# Lab notebook: an antibody Fv against a PepSY domain-containing protein

## Sequences

The target was a PepSY domain-containing protein from Enterococcus; the sequence shown may be one domain of it. The binder was an antibody Fv, a heavy and a light variable domain, marked H: and L: below. Residues are numbered sequentially along each chain, not by an antibody scheme.

Target sequence: MKRILIGLALLIIFGHTTVGHTASFMNSKKISISVEEAVSIFQTEYPNTDITSLELDRSFGKYYYEIEGVDDSIEYKLTIDAKNKKVKNKEQELLDVEDQGSEQKKIDFSTIISTKQASKIAINHIGKGKTTDWKLDKNLSTTYWEVTVKKIGKTSKVSIDAISGKVLAVEEDD

Starting design: VH: QVQLQQPGAELVKPGASVKLSCKASGYTLTSYYMHWVKQRPGHGLEWIGEINPVNGKTNYNEKIQKKATLTADKSSSTAFMQLSSLTSEDSAVYYCARGGPSSGFGVWGAGTTVTVSS VL: DILLTQSPAILSVSPGERVSFSCRASQSVNMFLHWYQQRTNGSPRLLIKYAIILESGIPSRFSGSGSGTDFTLSINSVESEDIANYYCQQTLVKPLTFGSGTKLEIK

Predicted complex (target, then binder):
């Protein structure tokens, strides 16, 4: 799995101050549950755990949440159908000794911007397109959204500081 | 301090039901699954089942099908196990134990001795 | 159901000796195996979690090893307070199951 290292993306005077007006819908016909609901489903299944990543993407035309969380010994992964809330898969694995007890990877969902806000920021930065995939992760104490924006002939991944809304990086693929 | 408080003994007649309590203190009941374990005299330990106190979801050992019903009451911080249609085979110590869905059980109650006698 | 076979049924040792308890699973449980001590008239007490991890507050003379199907609990110098039954438990596959137990006696 590729990690995007977000080094010194030194750019910045351009804080994200503009609120978008005609937002594209975050809740497509294939995404009915929110990040908050998906997190609640994970925390109900695995009480007393810290969530370390969340991904909302599609596979064969259906959207799924994939959520990873840890306790002091185990990493849990839960796959949730984003339309009907059904749990599609559960995985668990013993943590390596180096990874046990690491609070640095914990995501605080009370401090982050929504997928709707992250999508507006990504589209405004790219200009045009449709958001299709979202990943929330934490690296070196920075919590960020990675938003995939598709337009004709191009796919862009926009990394956004999940707390401030600042654009950190853009990757383009053809 | 984390504790699970169980009554020490219950004497019941064959064919009756009994509802065993397990009161959690020193932690939030909904932070862990509650497990129940049976131990007959001179025998080992047998897992009865588990309950998630957040939503009441249960999983049972199929060998104990229709004997036990697990419930939890968040407001009283108490988990319950009802045993029905009791026979002498149900005379045992019954423990509640706290743990995750795949973890070892780090906190145990002292157990309730159920005696089924006419 | 995963069967856990503990052997021997009874271990009899002198104080200060090293003792080992065996637990064999009928199929792999990876590292999801735990060890308990139960003294006469007491509740089970978690000693070792996930095959090898010592539970907080347990004396360091206890240790665990193994993975997959073959697991060992060891006491490197037995003390009189260690007189008890010892049980293994797997938590990988439901129903959760316990071994039949090994009784430790002190000569």
């Amino acid at each position: 799995m590729k990690r995007i290292l977000i080094g010194l993306a030194l750019l910045i005077i351009f804080g994200h101050t503009t609120v978008g007006h005609t937002a594209s819908f975050m809740n497509s016909k294939k995404i009915s549950i929110s990040v908050e609901e998906a997190v609640s489903i994970f925390q109900t299944e695995y009480p007393n755990t810290d969530i370390t990543s969340l991904e909302l993407d599609r596979s064969f035309g259906k959207y799924y949440y994939e959520i990873e969380g840890v306790d002091d010994s185990i990493e849990y992964k839960l796959t949730i159908d984003a339309k009907n809330k059904k749990v599609k898969n559960k995985e668990q694995e013993l943590l390596d000794v180096e990874d046990q007890g690491s609070e640095q990877k914990k995501i605080d969902f009370s401090t982050i911007i929504s997928t709707k806000q992250a999508s507006k920021i990504a589209i405004n930065h790219i200009g045009k397109g449709k958001t299709t995939d979202w990943k929330l992760d934490k690296n070196l104490s920075t919590t960020y959204w990675e938003v995939t924006v598709k337009k004709i002939g191009k796919t862009s991944k926009v990394s956004i500081d999940a707390i401030s809304g600042k654009v950190l990086a853009v990757e383009e693929d053809d | 301090q984390v504790q699970l408080q169980q009554p020490g003994a219950e004497l019941v007649k064959p064919g009756a039901s009994v509802k065993l309590s397990c009161k959690a203190s020193g932690y939030t009941l909904t932070s862990y699954y509650m497990h129940w374990v049976k131990q007959r005299p001179g025998h080992g330990l047998e897992w009865i089942g588990e309950i998630n106190p957040v939503n009441g979801k249960t999983n049972y050992n199929e060998k104990i099908q229709k004997k036990a019903t697990l419930t939890a009451d968040k407001s009283s911080s108490t988990a319950f196990m009802q045993l029905s249609s009791l026979t002498s085979e149900d005379s045992a110590v019954y423990y509640c134990a706290r743990g995750g869905p795949s973890s070892g059980f780090g906190v145990w109650g002292a157990g309730t001795t159920v005696t089924v006698s006419s | 159901d995963i069967l856990l076979t503990q052997s021997p049924a009874i271990l009899s040792v002198s104080p200060g000796e090293r003792v080992s308890f065996s637990c064999r699973a009928s199929q792999s449980v990876n590292m999801f195996l735990h060890w308990y001590q139960q003294r006469t008239n007491g509740s089970p007490r978690l000693l070792i979690k996930y095959a090898i991890i010592l539970e907080s507050g347990i004396p360091s003379r206890f240790s665990g090893s193994g993975s997959g199907t073959d697991f060992t609990l060891s006491i490197n110098s037995v003390e009189s307070e260690d007189i008890a039954n010892y049980y293994c438990q797997q938590t990988l596959v439901k129903p959760l199951t316990f071994g039949s137990g090994t009784k430790l006696e002190i000569k």

Structures and binding changes alike are a computational model's predictions; none of them was measured.

## The site

The modelled site joined a helix end (target Q43, T44, E45), the loop after it (Y46, P47, N48) and neighboring strands (I74, Y76, K90, Q92, E93, L94), with D71 and S73 in a nearby loop.

In the starting design, the heavy chain covered the helix end and loop. H:Y33 hydrogen-bonded to the backbone of target E45 and packed on P47, H:N52 hydrogen-bonded to the backbone of T44, and H:V54 and H:N55 packed on T44. H:Y32 hydrogen-bonded to N48, H:S102 did so to Q92, and H:P101 packed on Y46. The light chain lay over the strands: L:M31 packed on L94, L:F32 on I74 and Q92, and L:Y50 on S73, I74 and L94. L:K49 formed a salt bridge with D72.

## 1. H:V54→I

The first candidate carried one replacement in CDR-H2, H:V54→I. The variant's engagement with the target was predicted to intensify, a plain gain, and it became the best design so far. Valine had packed on target T44 alone; isoleucine packed on T44 and P47. The extra carbon probably helped by adding greasy surface against the proline.

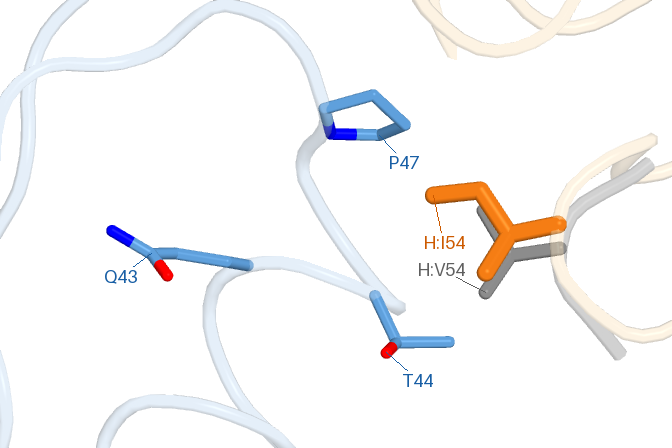
Close-up of H:V54→I, with the old side chain in gray, the new one in orange and target residues Q43, T44 and P47 in blue. Here and below, any dashes link polar atoms that lie close in one sampled model; some don't hold up in repeat predictions, and the text doesn't count them.

## 2. H:G104→A with L:M31→Q

This candidate paired H:G104→A in CDR-H3 with L:M31→Q in CDR-L1. Introduced together, they were predicted to improve binding plainly, and both were carried forward. H:104 had no steady target contact before or after. Glutamine kept methionine's packing on target L94, while L:L92, itself unchanged, gained packing on Q92 and a backbone hydrogen bond to it. Those new contacts may account for the gain, but the pair was never split, so neither replacement can be credited.

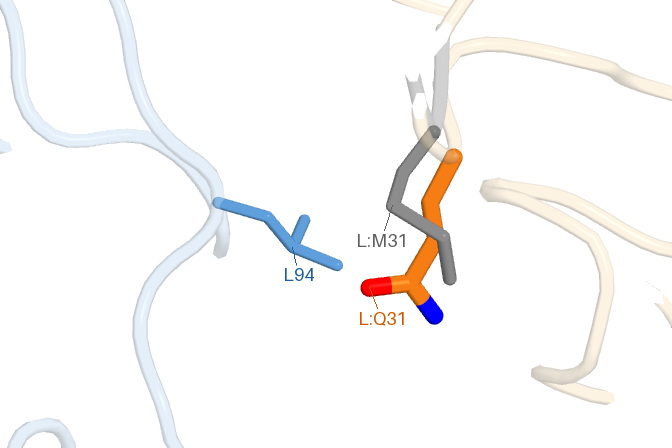
Close-up of L:M31→Q beside target residue L94.

## 3. H:N55→F

The next replacement was H:N55→F, in CDR-H2. Judged against the best design so far, it was predicted to confer greatly diminished binding, and it was dropped. Asparagine had packed on target T44. With phenylalanine the model settled on no reliable arrangement, so its contacts cannot be read. A large aromatic ring in place of a small polar side chain was perhaps too bulky here.

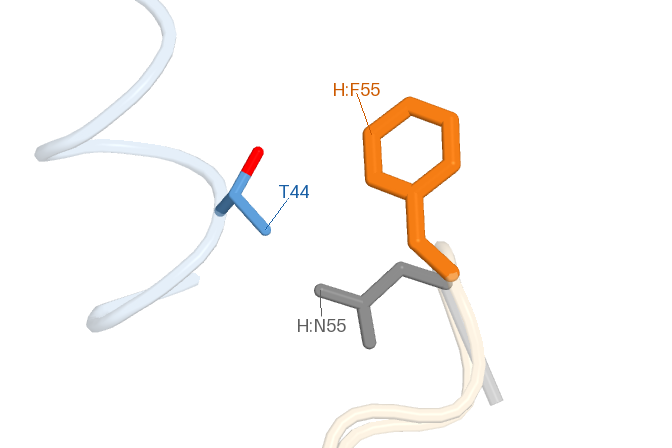
Close-up of H:N55→F beside target residue T44.

## 4. H:N52→F with H:N55→D

Two CDR-H2 positions changed together: H:N52→F and H:N55→D. For binding to the target, the pair was predicted to be strongly detrimental, and the best design stood. H:N52 had hydrogen-bonded to the backbone of target T44, and H:N55 had packed on the same residue. Neither new side chain was placed reliably. Phenylalanine cannot make a side-chain hydrogen bond like asparagine's, a likely part of the loss, though the share due to aspartate is unknown.

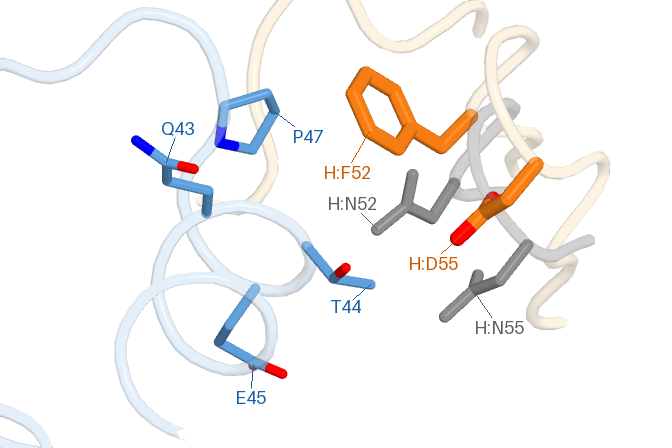
Close-up of H:N52→F and H:N55→D beside target residues Q43, T44, E45 and P47.

## 5. H:S102→D with L:Y50→V

This candidate joined H:S102→D in CDR-H3 to L:Y50→V in CDR-L2. The variant's engagement with the target was predicted to fade sharply, and it was set aside. Serine's hydrogen bond to target Q92 gave way to marginal contact by aspartate with Y46, Y76 and Q92. Valine still packed on I74 and L94 but no longer on S73, and L:L92 lost both its contacts with Q92. Valine's smaller surface probably covered the strands less well; the effect of aspartate cannot be separated from it.

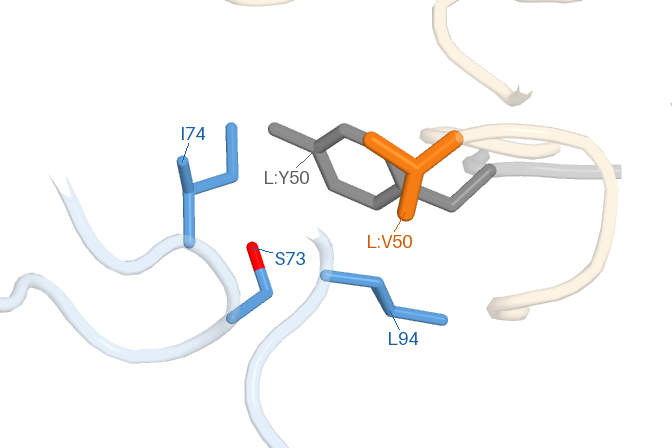
Close-up of L:Y50→V beside target residues S73, I74 and L94.

## 6. H:I54→W with L:L92→Y

Here H:I54→W in CDR-H2 came with L:L92→Y in CDR-L3. Introduced into this binder, the pair was predicted to impair binding severely, and neither was kept. Isoleucine had packed on target T44 and P47; L:L92 had packed on Q92 and hydrogen-bonded to it through its backbone. The model gave no dependable placement for either aromatic side chain. Tryptophan's bulk may not have suited a place that isoleucine filled, but the two effects remain tangled.

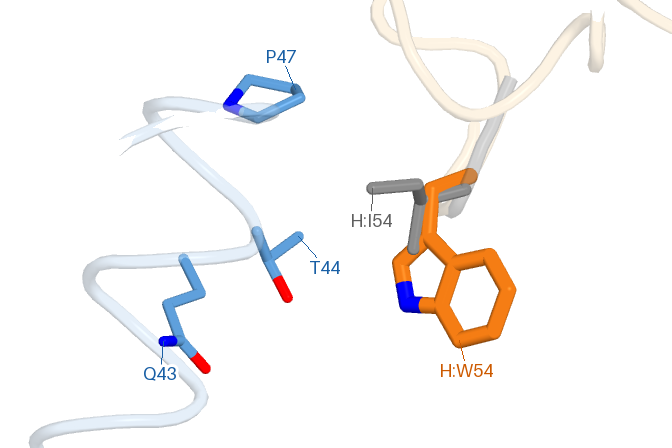
Close-up of H:I54→W beside target residues Q43, T44 and P47.

## 7. H:T30→I with H:Y32→E

Two CDR-H1 positions changed: H:T30→I and H:Y32→E. Judged against the best design so far, they were predicted to confer much weaker binding, and the earlier design was retained. H:T30 had only grazed target P47, and isoleucine made no steady contact. Tyrosine's hydrogen bond to N48 was lost, leaving glutamate at the fringe of P47 and N48. Losing that bond and the aromatic ring probably mattered more than the change at H:30, though the two were not tested apart.

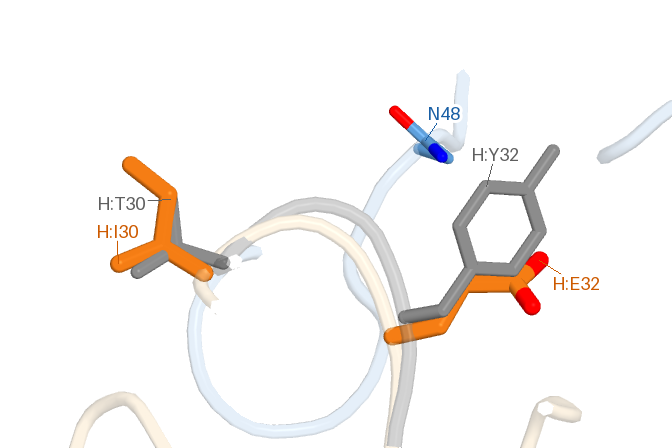
Close-up of H:Y32→E and H:T30→I beside target residue N48.

## 8. H:I54→L with L:L92→R

The same two positions as in candidate 6 took different residues, H:I54→L and L:L92→R. For binding to the target, this combination was predicted to be strongly detrimental, and it was not adopted. Isoleucine's packing on target T44 and P47, and the contacts of L:L92 with Q92, could not be traced in the new model, which was unreliable at both positions. Leucine is as greasy and as large as isoleucine, so the longer, charged arginine may be the likelier culprit, but this pair cannot settle it.

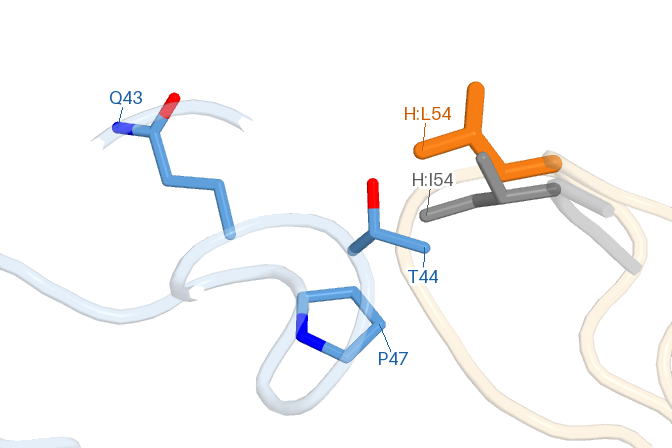
Close-up of H:I54→L beside target residues Q43, T44 and P47.

## 9. H:Y33→E with L:Y50→A

This candidate replaced one tyrosine on each chain: H:Y33→E in CDR-H1 and L:Y50→A in CDR-L2. The variant's engagement with the target was predicted to fade sharply, so it went no further. H:Y33 had hydrogen-bonded to the backbone of target E45 and packed on P47, while L:Y50 had packed on S73, I74 and L94. The model placed neither substitute reliably. Removing two aromatic rings from the interface is a plausible cause, without showing which loss weighed more.

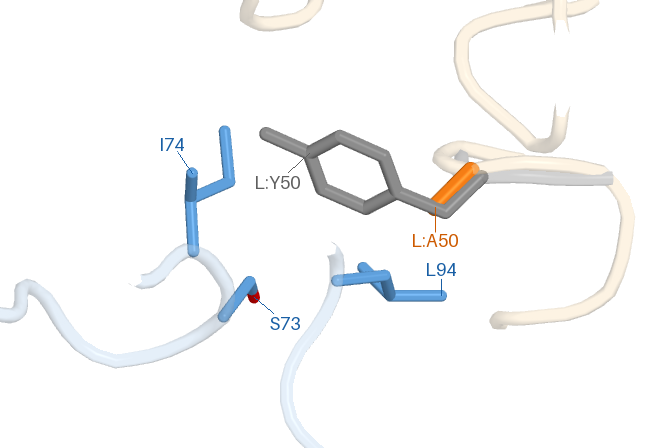
Close-up of L:Y50→A, laid onto the earlier design's pose, beside target residues S73, I74 and L94.

## 10. H:Y33→K with H:N55→H

H:Y33→K in CDR-H1 was combined with H:N55→H in CDR-H2. Together they were predicted to impair binding severely, and the best design was unchanged. Tyrosine's contacts with target E45 and P47, and asparagine's packing on T44, had no reliable counterpart in the new model. Lysine has a charge that could suit acidic E45, but it lacks the aromatic ring that had packed on P47, which may be why it did not compensate. Histidine's part is unresolved.

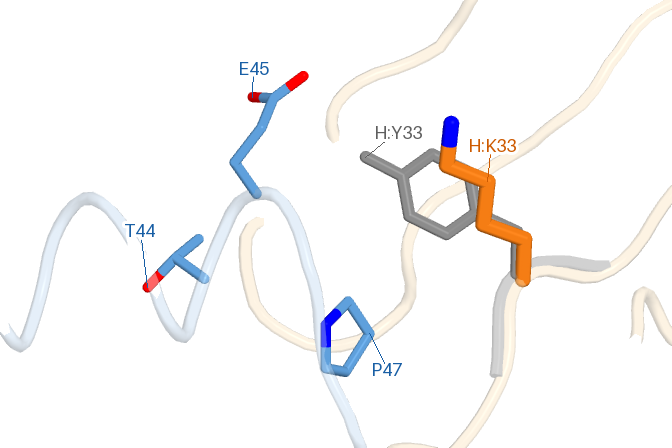
Close-up of H:Y33→K, laid onto the earlier design's pose, beside target residues T44, E45 and P47.

## 11. L:Y50→W with L:L92→P

Both replacements fell in the light chain: L:Y50→W in CDR-L2 and L:L92→P in CDR-L3. Judged against the best design so far, they were predicted to confer greatly diminished binding, and both were discarded. Tyrosine had packed on target S73, I74 and L94, and L:L92 had contacted Q92 through packing and a backbone hydrogen bond. Neither new residue was placed with confidence. Proline has no backbone N–H to donate and stiffens a loop, which may have hurt, but tryptophan's larger ring could equally be to blame.

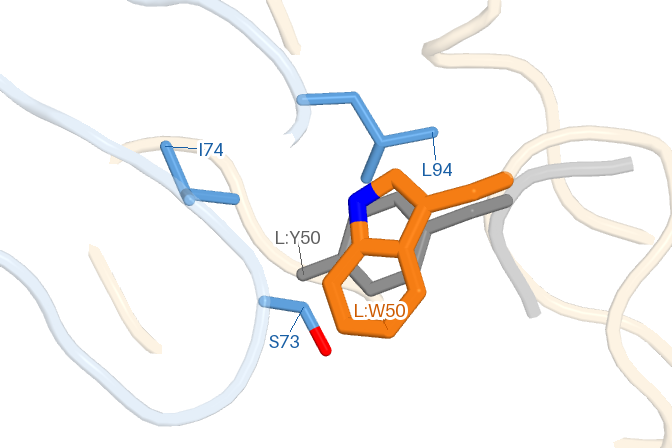
Close-up of L:Y50→W beside target residues S73, I74 and L94.

## 12. H:G100→N

A single CDR-H3 replacement followed, H:G100→N. For binding to the target, it was predicted to be strongly beneficial, and it became the best design so far. Glycine had made no steady contact; asparagine's side chain hydrogen-bonded to the backbone of target P47. H:Y33 also came to pack on E45, and the backbone of H:P101 hydrogen-bonded to Y76. The hydrogen bond from H:S102 to Q92 and both L:L92 contacts with Q92 disappeared. The new polar contacts probably outweighed those losses.

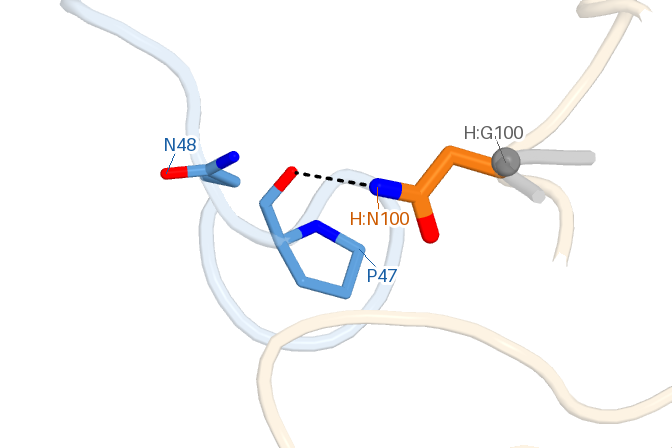
Close-up of H:G100→N beside target residues P47 and N48.

## 13. H:S103→Q

The next replacement, also in CDR-H3, was H:S103→Q. The variant's engagement with the target was predicted to remain about steady, so the best design was kept. Serine had made slight contact with target D71, I74 and Y76. Glutamine hydrogen-bonded to D71, and L:L92 packed on Q92 again, yet no clear gain followed. The contacts alone do not explain why.

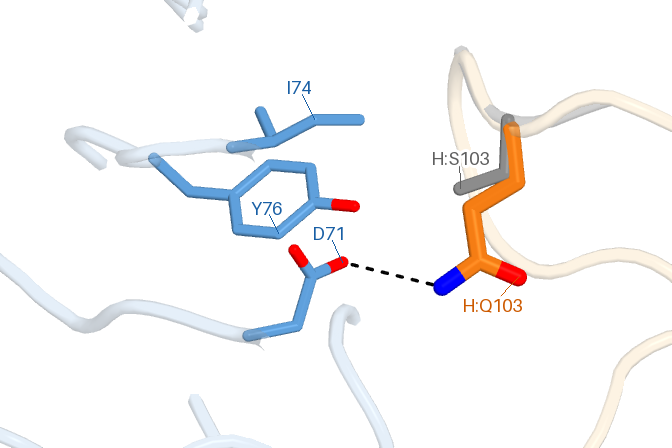
Close-up of H:S103→Q beside target residues D71, I74 and Y76.

## 14. H:N52→Q with L:Y50→F

This candidate combined H:N52→Q in CDR-H2 with L:Y50→F in CDR-L2. Introduced together, they were predicted to impair binding severely, and neither was retained. Glutamine kept the hydrogen bond to the backbone of target T44, and phenylalanine kept the packing on S73, I74 and L94. The backbone of H:S31 even gained a hydrogen bond to N48, and L:L92 packed on Q92. But H:I54 lost T44 and P47, and H:N55 lost T44. Glutamine's extra length may have disturbed its CDR-H2 neighbors, though phenylalanine's contribution cannot be excluded.

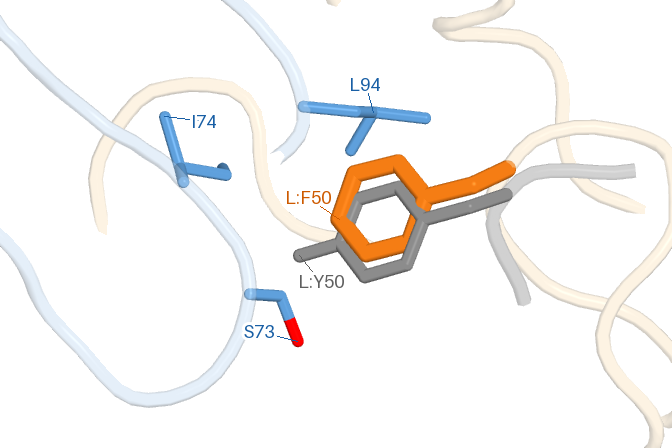
Close-up of L:Y50→F beside target residues S73, I74 and L94.

## The final design

The best design overall was candidate 12, carrying H:V54→I, H:G104→A, L:M31→Q and H:G100→N. Its binding was predicted to be far better than the starting design's.

Final design: VH: QVQLQQPGAELVKPGASVKLSCKASGYTLTSYYMHWVKQRPGHGLEWIGEINPINGKTNYNEKIQKKATLTADKSSSTAFMQLSSLTSEDSAVYYCARGNPSSAFGVWGAGTTVTVSS VL: DILLTQSPAILSVSPGERVSFSCRASQSVNQFLHWYQQRTNGSPRLLIKYAIILESGIPSRFSGSGSGTDFTLSINSVESEDIANYYCQQTLVKPLTFGSGTKLEIK

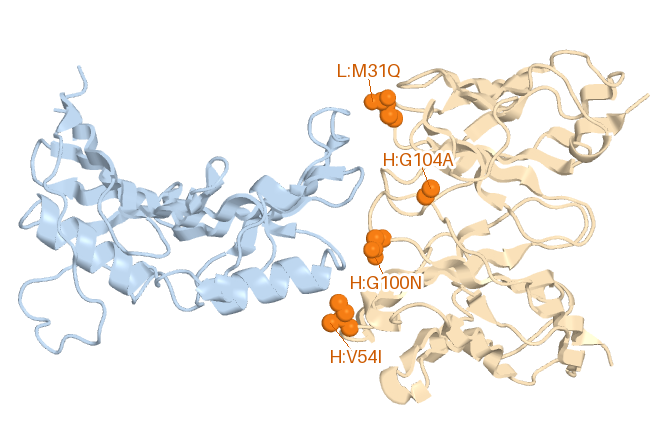
The whole final complex, with the target in pale blue, the binder in pale orange and the side chains that differ from the start as orange spheres.

## What this target wants from a binder

The predictions favor a heavy chain that grips the helix end and the loop after it. At H:33 they favor tyrosine, which combines an aromatic face for P47 with a hydrogen bond to the backbone of E45; glutamate and lysine both fared badly, each in a pair. H:32 also looks best left as tyrosine, on one paired test.

In CDR-H2, the model prefers compact side chains that fit around T44. Isoleucine at H:54 improved on valine by itself, while tryptophan and leucine appeared only in losing pairs. Asparagine at H:55 is the safer choice: phenylalanine failed alone, and aspartate and histidine failed in company. Asparagine at H:52 is also favored, since the longer glutamine kept its hydrogen bond but sat in a losing pair.

The clearest polar lesson is at H:100, where asparagine alone brought a large predicted gain by reaching the backbone of P47. Added hydrogen bonds are not always rewarded, however, as H:S103→Q showed.

On the light chain, tyrosine at L:50 suits the patch formed by S73, I74 and L94. Valine, alanine, tryptophan and phenylalanine all lost there, though always with a partner. Glutamine at L:31 is compatible with L94. Leucine at L:92 was never beaten, but its contacts with Q92 seem dispensable, because the best design lacks them.

What to avoid, then, is bulk at H:55, the loss of tyrosine at H:33 or L:50, and probably more positive charge near target K90, which H:K57 already approaches in the final model. That last caution rests on general charge chemistry, as no candidate tested it.